Mutating an antibody against a bacterial nucleotidyltransferase domain protein

The target was a bacterial protein containing a polymerase beta nucleotidyltransferase domain. The site spanned its N-terminus and first helix, neighboring strands, and a helix, strand and tail at its C-terminal end.

Target sequence: MQIRERDLKILQAIFSRFASVRRVLLFGSRATGTARRASDIDLAVVAPEMSPSEWTELAEQVEESSIIYRIDLVRLDTLPEGTLKEYILREGIPIYQAGES

Starting antibody Fv: VH: DVQLQESGPSLVKPSQTLSLTCSVTGDTTTFFYWSWIRKFPGNRLEYMGYVQYTGNTNYNPSLKSRISITRDTSKNQYYLDLNSVTTEDTATYYCANSNGEYWGQGTLVTVSA VL: DIVLTQSPATLSVTPGNSVSLSCRASQSVELDLHWYQQKSHESPRLLIKYASIRVSGIPSRFRGRGRGTRFRLSINSVETEDFGMYFCQQIFKSPPTFGGGTKLEIK

This is the structural model for those sequences.
Amino acid sequence: MQIRERDLKILQAIFSRFASVRRVLLFGSRATGTARRASDIDLAVVAPEMSPSEWTELAEQVEESSIIYRIDLVRLDTLPEGTLKEYILREGIPIYQAGES
Amino acid sequence: DVQLQESGPSLVKPSQTLSLTCSVTGDTTTFFYWSWIRKFPGNRLEYMGYVQYTGNTNYNPSLKSRISITRDTSKNQYYLDLNSVTTEDTATYYCANSNGEYWGQGTLVTVSA
Amino acid sequence: DIVLTQSPATLSVTPGNSVSLSCRASQSVELDLHWYQQKSHESPRLLIKYASIRVSGIPSRFRGRGRGTRFRLSINSVETEDFGMYFCQQIFKSPPTFGGGTKLEIK
């Protein structure tokens, strides 16, 4: 798996604490299956109603987690229209959606 | 290349449990969710629910008392159980990955006495 | 549940002409709308995700647009391989729901 099951459970638990997180997409080399052992985990968060303070809190919880890989968080709903946003939407793979049990 | 294939009985009697298997082959290291969708006679599609690689589930509330979706990650198999079926559960059943890019070819299940 | 209403139910077109298919949501789904094609005896095929993003391998004659409650799928210069059913799907709220479909058929 391009994300360890243990790490995925940690991430999902963190995201579920924030009602404003609607969805999280994996992108980058782990989404295309080309990741090397030390590759970053690139995540795009869809949270159009999230406040700046909630975003900071989310980022802190991810950073303070026991996940050993570097995690790059991008807020998709604030990205300008353009090639990066289109790339993420085209290649991104859902790893979290609101309302999961 | 990823391939999904549904298997199970094509005929189920009312009040029984409909049980289907989705078998997945190919490189699935980026597929974290698997869904079941059904198509009724008359071309109506219904999203039934999904199971995540971690075992977490999300079910259509209309089915929540009757549905169970489970997985065996060591076999790359994902299972649908639908309890207490009626003739209204007659449909073609599909499994699909979470973003909808890969679908099985579908299996018709008829519920009939 | 969010209801998606597709119109028209059937659209007859001569190959080479262009068409536009409509999908209307009962409440805003923002950009969280996908389009599928399903030909006879085949599985659904994802064409457009997030209102306007073509899936890899989908011809450029397929274009999606819309936001909120109103969405359209355009097919420029329809080819004979394009005939079949087209469904919109929202993924904004659980459960995901599909429209009733538009049948694209030869005139």

Every structure and every effect on binding here was a computed prediction, not a measurement. Numbering runs sequentially along each chain rather than following an antibody scheme. Antibody residues carry a VH or VL label, and unlabelled residues belong to the target.

At the start, VH Phe32 in CDR-H1 lay against a hydrophobic patch of Met1, Ile3, Leu8, Leu26, Ile93 and Ile95. VH Tyr33 hydrogen-bonded to Glu100 and the Tyr96 backbone, while CDR-H2 stretched from the first helix to the tail. VL formed salt bridges with Arg22 and Arg23 and covered Leu89 and Arg90.

The first mutant, VH T54S in CDR-H2, underperformed the starting design in silico. Threonine had rested on Leu8 and Lys9, whereas serine only grazed Gln12. Threonine's extra methyl group probably helped it fit against this helix, and the starting design remained the current lead.

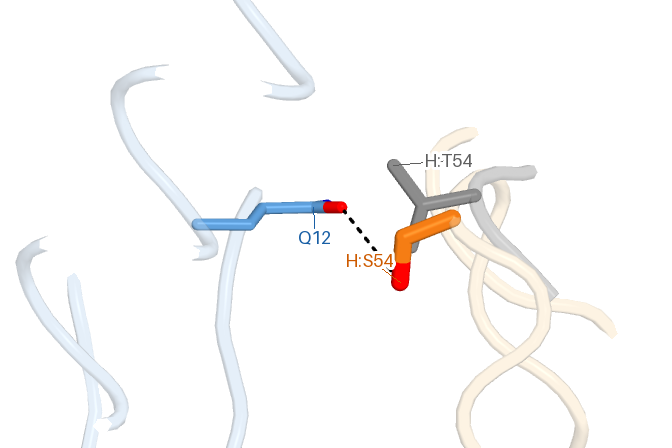
VH T54S near Gln12, with the old binder laid onto the new pose, the old side chain in gray, the new one in orange and the target in blue. Throughout, dashed lines are the polar contacts of just the one model drawn; the description keeps to bonds found in a majority of the models.

Combining VH F32Q with VL F92G was predicted to diminish binding sharply. The VH ring had covered the hydrophobic patch, and the VL ring, in CDR-L3, had leaned on Arg22. Without them the antibody could not be placed reliably. Lost nonpolar packing was a plausible cause, though neither mutation could be blamed individually.

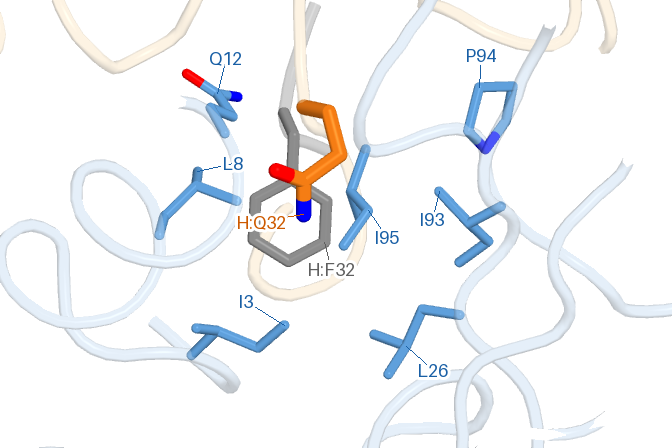
VH F32Q laid onto the earlier pose, among Ile3, Leu8, Leu26, Ile93 and Ile95.

With VL F92Y, predicted affinity rose. Tyrosine lay against Arg22 just as phenylalanine had, while VH Gln52 gained packing against Glu100 and VH Phe32 lost touch with Leu8. These contacts did not clearly explain the gain. The mutant became the current lead.

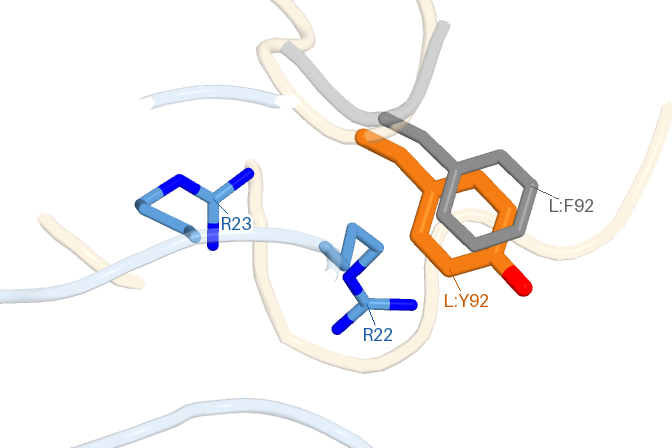
VL F92Y beside Arg22 and Arg23.

VH T30R in CDR-H1 came out behind in the prediction. Threonine had touched Gln2 and Ala31, but arginine reached Ile93 instead. Its neighbor VH Thr29 lost its hold on Met1 and Gln2, and VH Phe32 lost Ile3, suggesting that in this background the longer side chain unsettled the loop.

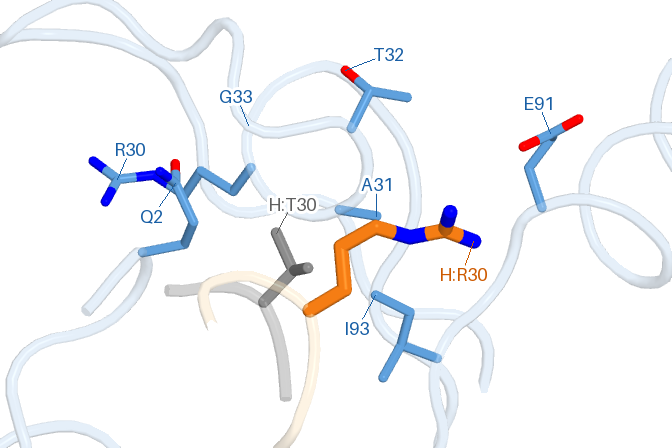
VH T30R with Gln2, Ala31, Thr32 and Ile93.

Predicted affinity fell when VH Y53I was paired with VL R54L. In the current lead, VH Tyr53 had contacted Met1, Glu5 and Leu8 and hydrogen-bonded to the backbone from Ile3 to Glu5. Isoleucine, with no polar group, kept only Met1 and Leu8. The bond from VL position 54 to Arg90 survived, being made by the antibody's backbone, so the visible losses lay in VH, though neither mutation was tested alone.

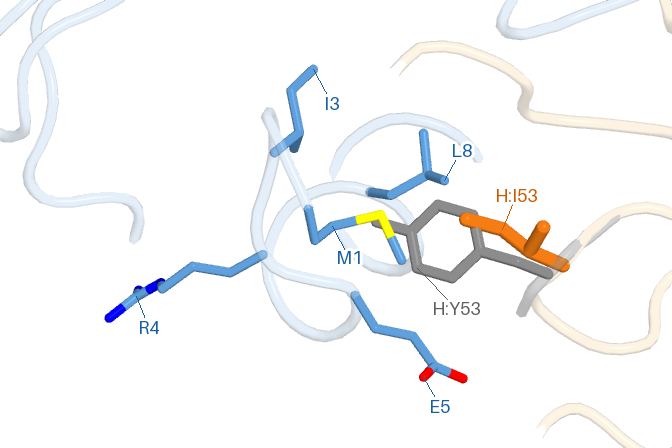
VH Y53I near Met1, Glu5 and Leu8.

The CDR-H2 pair VH Y53N and VH N58H underperformed by a wide margin in silico. Histidine engaged Gly99 and Glu100 more closely than its predecessor, but the small VH Asn53 merely brushed Leu8 and Gln12. The antibody shifted, and VH Thr29 lost its backbone bond to Gln2. Gains at the tail apparently could not offset losses near the N-terminus.

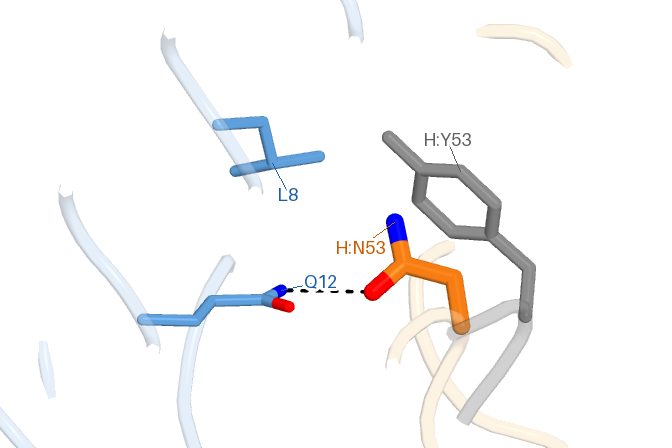
VH Y53N near Leu8 and Gln12, with the old binder laid onto the new pose.

A mutant carrying VH N99R in CDR-H3 and VL I91V in CDR-L3 came out far behind in the prediction. VH Asn99 had made no consistent contact, and VL Ile91 had bonded to Arg23 through its backbone. No dependable binding arrangement emerged, leaving the cause unresolved.

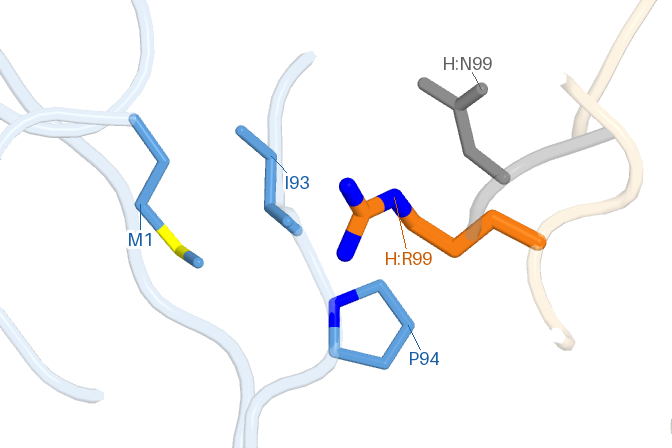
VH N99R with Met1, Ile93 and Pro94.

VH Q52H in CDR-H2 sent predicted affinity down steeply. Glutamine had hydrogen-bonded to Glu100 and the Ile95 backbone. A more rigid histidine may have been hard to accommodate in this version of the antibody, but the modelled complex was too uncertain to tell.

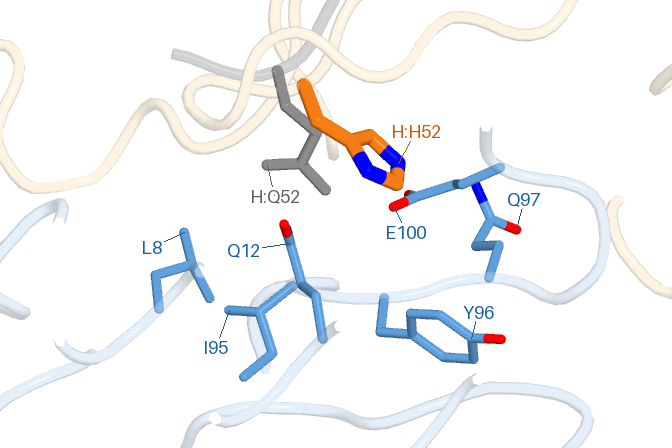
VH Q52H laid onto the earlier pose, near Leu8, Gln12, Ile95 and Glu100.

VH T30R returned alongside VH S98M, and the pair outperformed the current lead in silico. Arginine now bonded to the Ala31 backbone and touched Thr32. In CDR-H3, where serine had scarcely reached Ile93 and Pro94, methionine settled against Pro94 and Gln97, and VH Tyr33 gained contacts along the same strand. Since VH T30R alone had fallen behind, the long, nonpolar methionine likely made the difference, either directly or by helping arginine fit. Both mutations were carried forward.

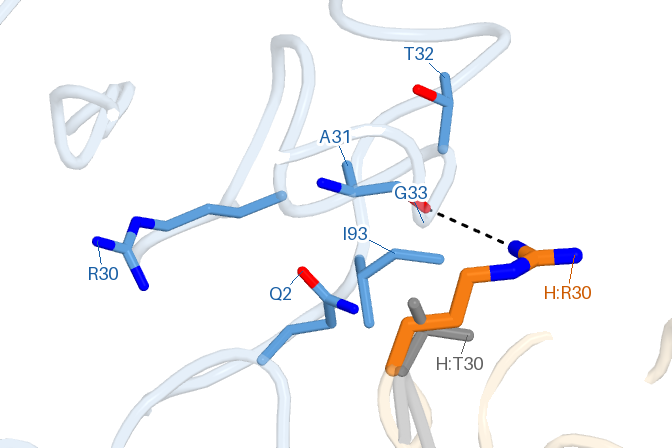
VH T30R near Gln2, Ala31, Thr32 and Ile93.

Together, VH T29S and VH Y33F were predicted to diminish binding. Serine preserved threonine's contacts with Met1 and Gln2. Phenylalanine still lay along Pro94, Ile95 and Tyr96, but lacked tyrosine's hydrogen bonds to Glu100 and the backbone of Tyr96 and Gln97. The missing hydroxyl was a likely contributor, although the pair did not isolate it.

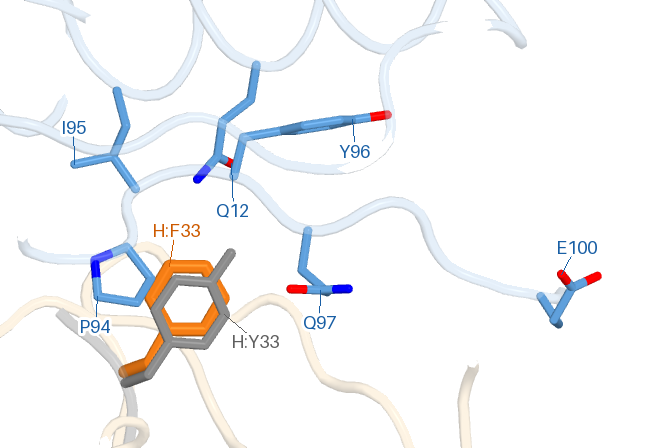
VH Y33F beside Pro94, Ile95, Tyr96, Gln97 and Glu100.

For VH F32Y with VH T54D, predicted affinity fell a long way. The new tyrosine bonded to the Gln2 backbone but gave up Ile3 and Leu26. Aspartate lost threonine's packing and its bond to Gln12, hovering near Glu5 and Lys9. A hydroxyl in a hydrophobic patch and a negative charge near Glu5 could each have been costly.

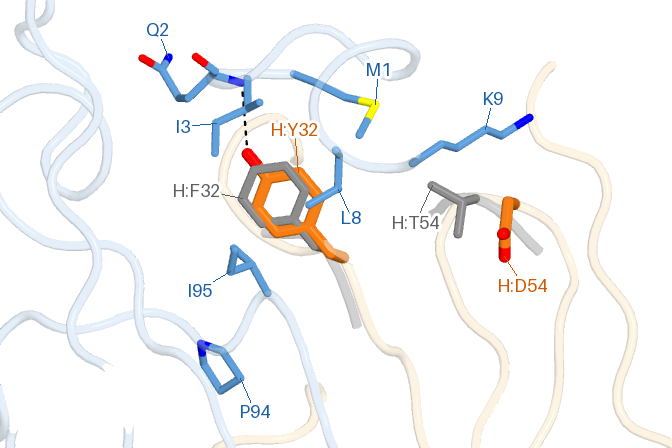
VH F32Y and VH T54D with Met1, Gln2, Ile3, Leu8, Lys9 and Ile95.

In CDR-L2, VL I53Y underperformed in silico. Tyrosine retained isoleucine's contacts with Leu89 and Arg90 and added Glu86, but the framework residue VL Arg67 lost its salt bridge to Glu81. That loss may have outweighed the extra surface covered by the ring.

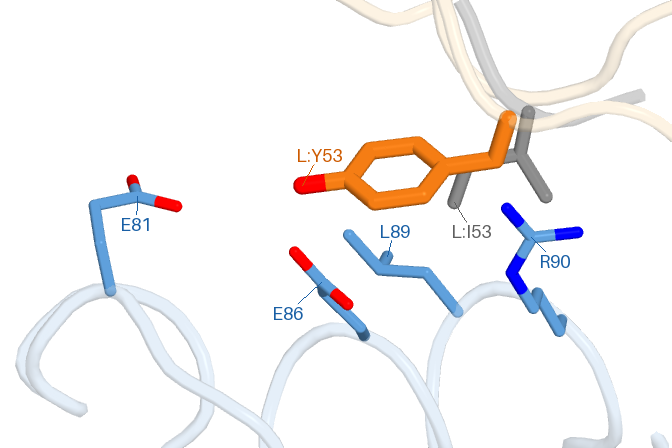
VL I53Y near Glu81, Glu86, Leu89 and Arg90.

The prediction put VH T28N with VH Y53F behind the current lead. VH position 28 only skimmed Met1 with either residue. Phenylalanine kept Met1 and Glu5 and added Leu8, yet VH Gln52 and VH Asn56 lost their respective hydrogen bonds to Ile95 and Gln12. The cost may therefore have been spread across CDR-H2.

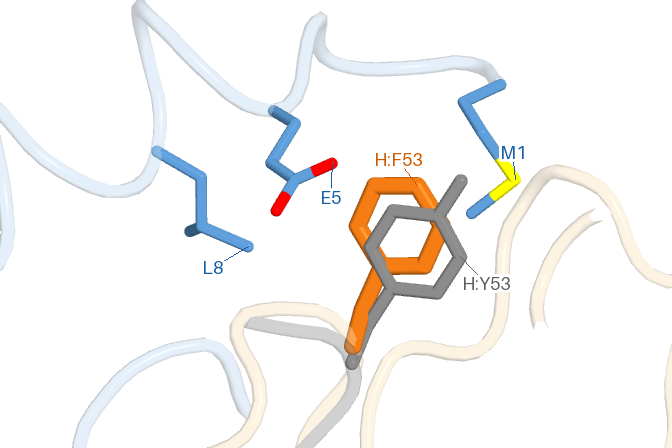
VH Y53F beside Met1, Glu5 and Leu8.

Two aromatic mutations in CDR-H1, VH T28W and VH T29Y, together lowered predicted affinity. Tryptophan made no more of Met1 than threonine had. VH Tyr29 stayed against Met1 but lost the backbone-to-backbone hydrogen bond with Gln2, perhaps because its bulk displaced the main chain.

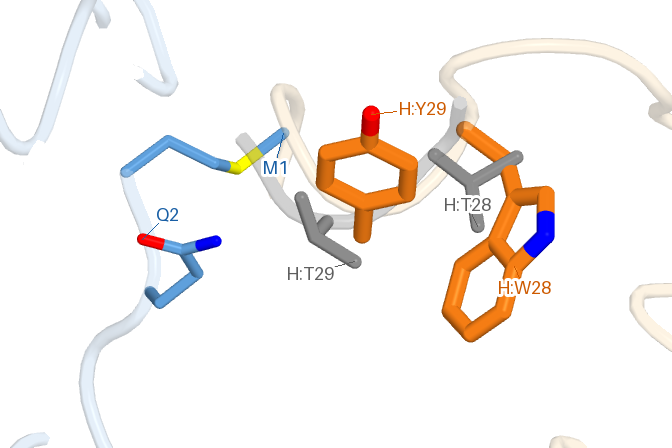
VH T28W and VH T29Y near Met1 and Gln2.

VH T29L, on its own, came out behind in the prediction. Leucine likewise touched Met1 without making the bond to Gln2, and VH Phe32 lost contact with Met1. This supported the idea that larger side chains here interfered with backbone pairing.

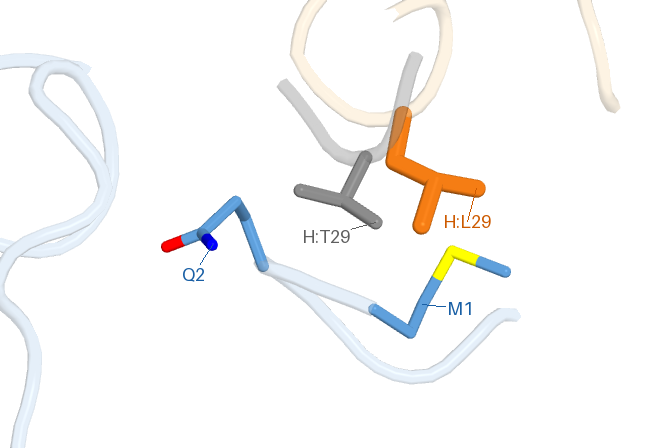
VH T29L beside Met1 and Gln2.

VH Q52H, now joined by VL D32E in CDR-L1, was predicted to boost binding. Histidine kept the bonds that glutamine had been making to Gln12 and the Ile95 backbone, and added packing against Leu8. Glutamate formed a salt bridge only with Arg23, where aspartate had also reached Arg22, and the VL Ile91 backbone regained its bond to Arg23. Histidine's changed fortunes could have reflected VL D32E, the intervening VH T30R and VH S98M, or both. This mutant became the current lead.

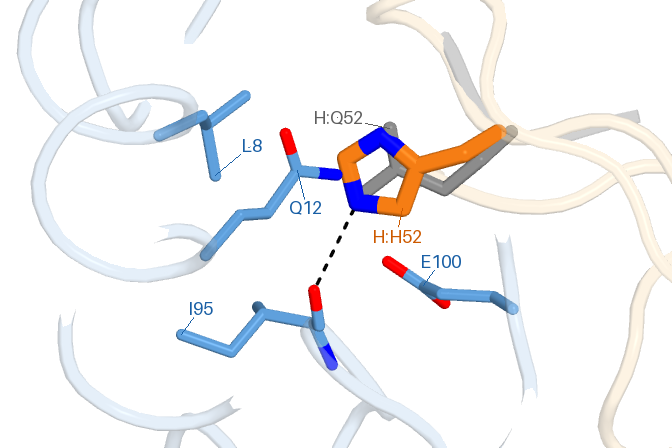
VH Q52H among Leu8, Gln12, Ile95 and Glu100.

VH T57S plus VL P96Y underperformed in silico. Serine maintained the backbone pairing with Ser101, and the CDR-L3 tyrosine bonded to Gln97, where proline had made no lasting contact. However, VH Tyr50 lost Gln97, VH Tyr33 lost its bond to Tyr96, and VH Asn56 its bond to Glu100. The new contact apparently did not repay those losses.

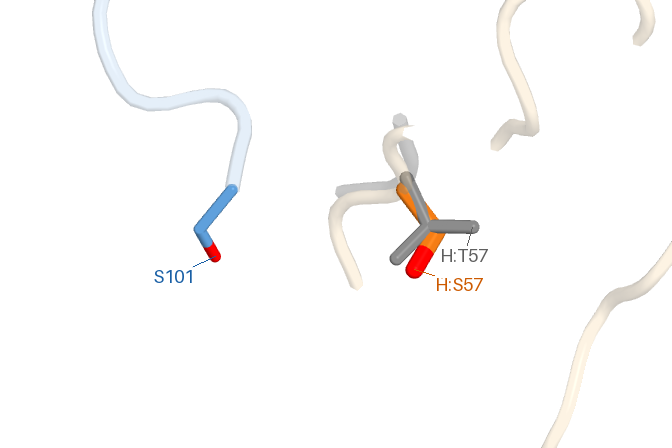
VH T57S next to Ser101.

Predicted affinity fell with VH T29S and VH T57S. The serines kept their backbone bonds to Gln2 and Ser101, but the bonds from VH Tyr33 to Tyr96 and VH Asn56 to Glu100 disappeared again. Both mutants containing VH T57S shared these losses, hinting that the branched threonine helped position nearby residues.

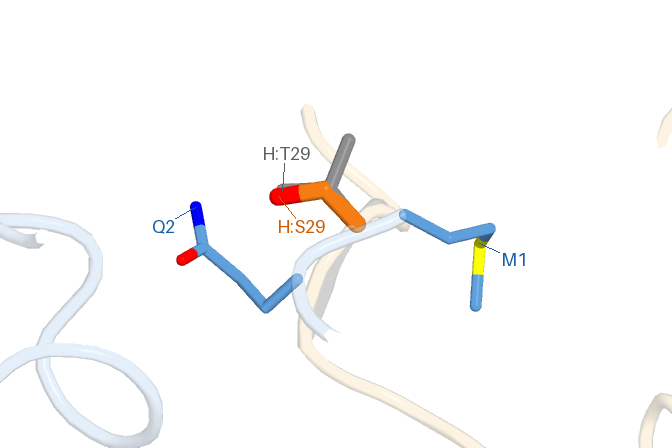
VH T29S near Met1 and Gln2.

The best design overall carried VH T30R, VH Q52H, VH S98M, VL D32E and VL F92Y. It came out far ahead of the starting antibody in the prediction, with a confidently modelled interface.

Final antibody Fv: VH: DVQLQESGPSLVKPSQTLSLTCSVTGDTTRFFYWSWIRKFPGNRLEYMGYVHYTGNTNYNPSLKSRISITRDTSKNQYYLDLNSVTTEDTATYYCANMNGEYWGQGTLVTVSA VL: DIVLTQSPATLSVTPGNSVSLSCRASQSVELELHWYQQKSHESPRLLIKYASIRVSGIPSRFRGRGRGTRFRLSINSVETEDFGMYFCQQIYKSPPTFGGGTKLEIK

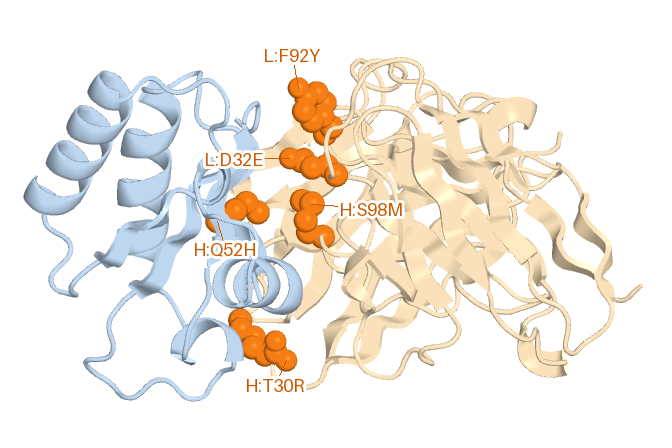
The whole final complex, with the target in pale blue, the antibody in pale orange and side chains that differ from the start as orange spheres.

For this target, the predictions favored an aromatic center: phenylalanine at VH position 32 for the hydrophobic patch, and tyrosine at VH position 33 to lie along the C-terminal strand and hydrogen-bond to its backbone and Glu100. Around it they favored VH Tyr53 and VH Thr54 against the first helix, and threonines at VH positions 29 and 57, where the backbone paired with the target's two ends. VH Met98 supplied nonpolar reach to Pro94, while VH Arg30 and VH His52 came out ahead only in combination with other mutations.

In VL, the preferred design placed Tyr92 of CDR-L3 against the target's Arg22, an acidic side chain opposite Arg23, and the compact VL Ile53 by Arg90, with VL Arg67 paired to Glu81. The predictions argued against polar replacements for VH Phe32, bulk at VH position 29 or VL position 53, and trimming the interface tyrosines or threonines. New contacts often failed to pay when hydrogen bonds to the target's backbone were lost along the way.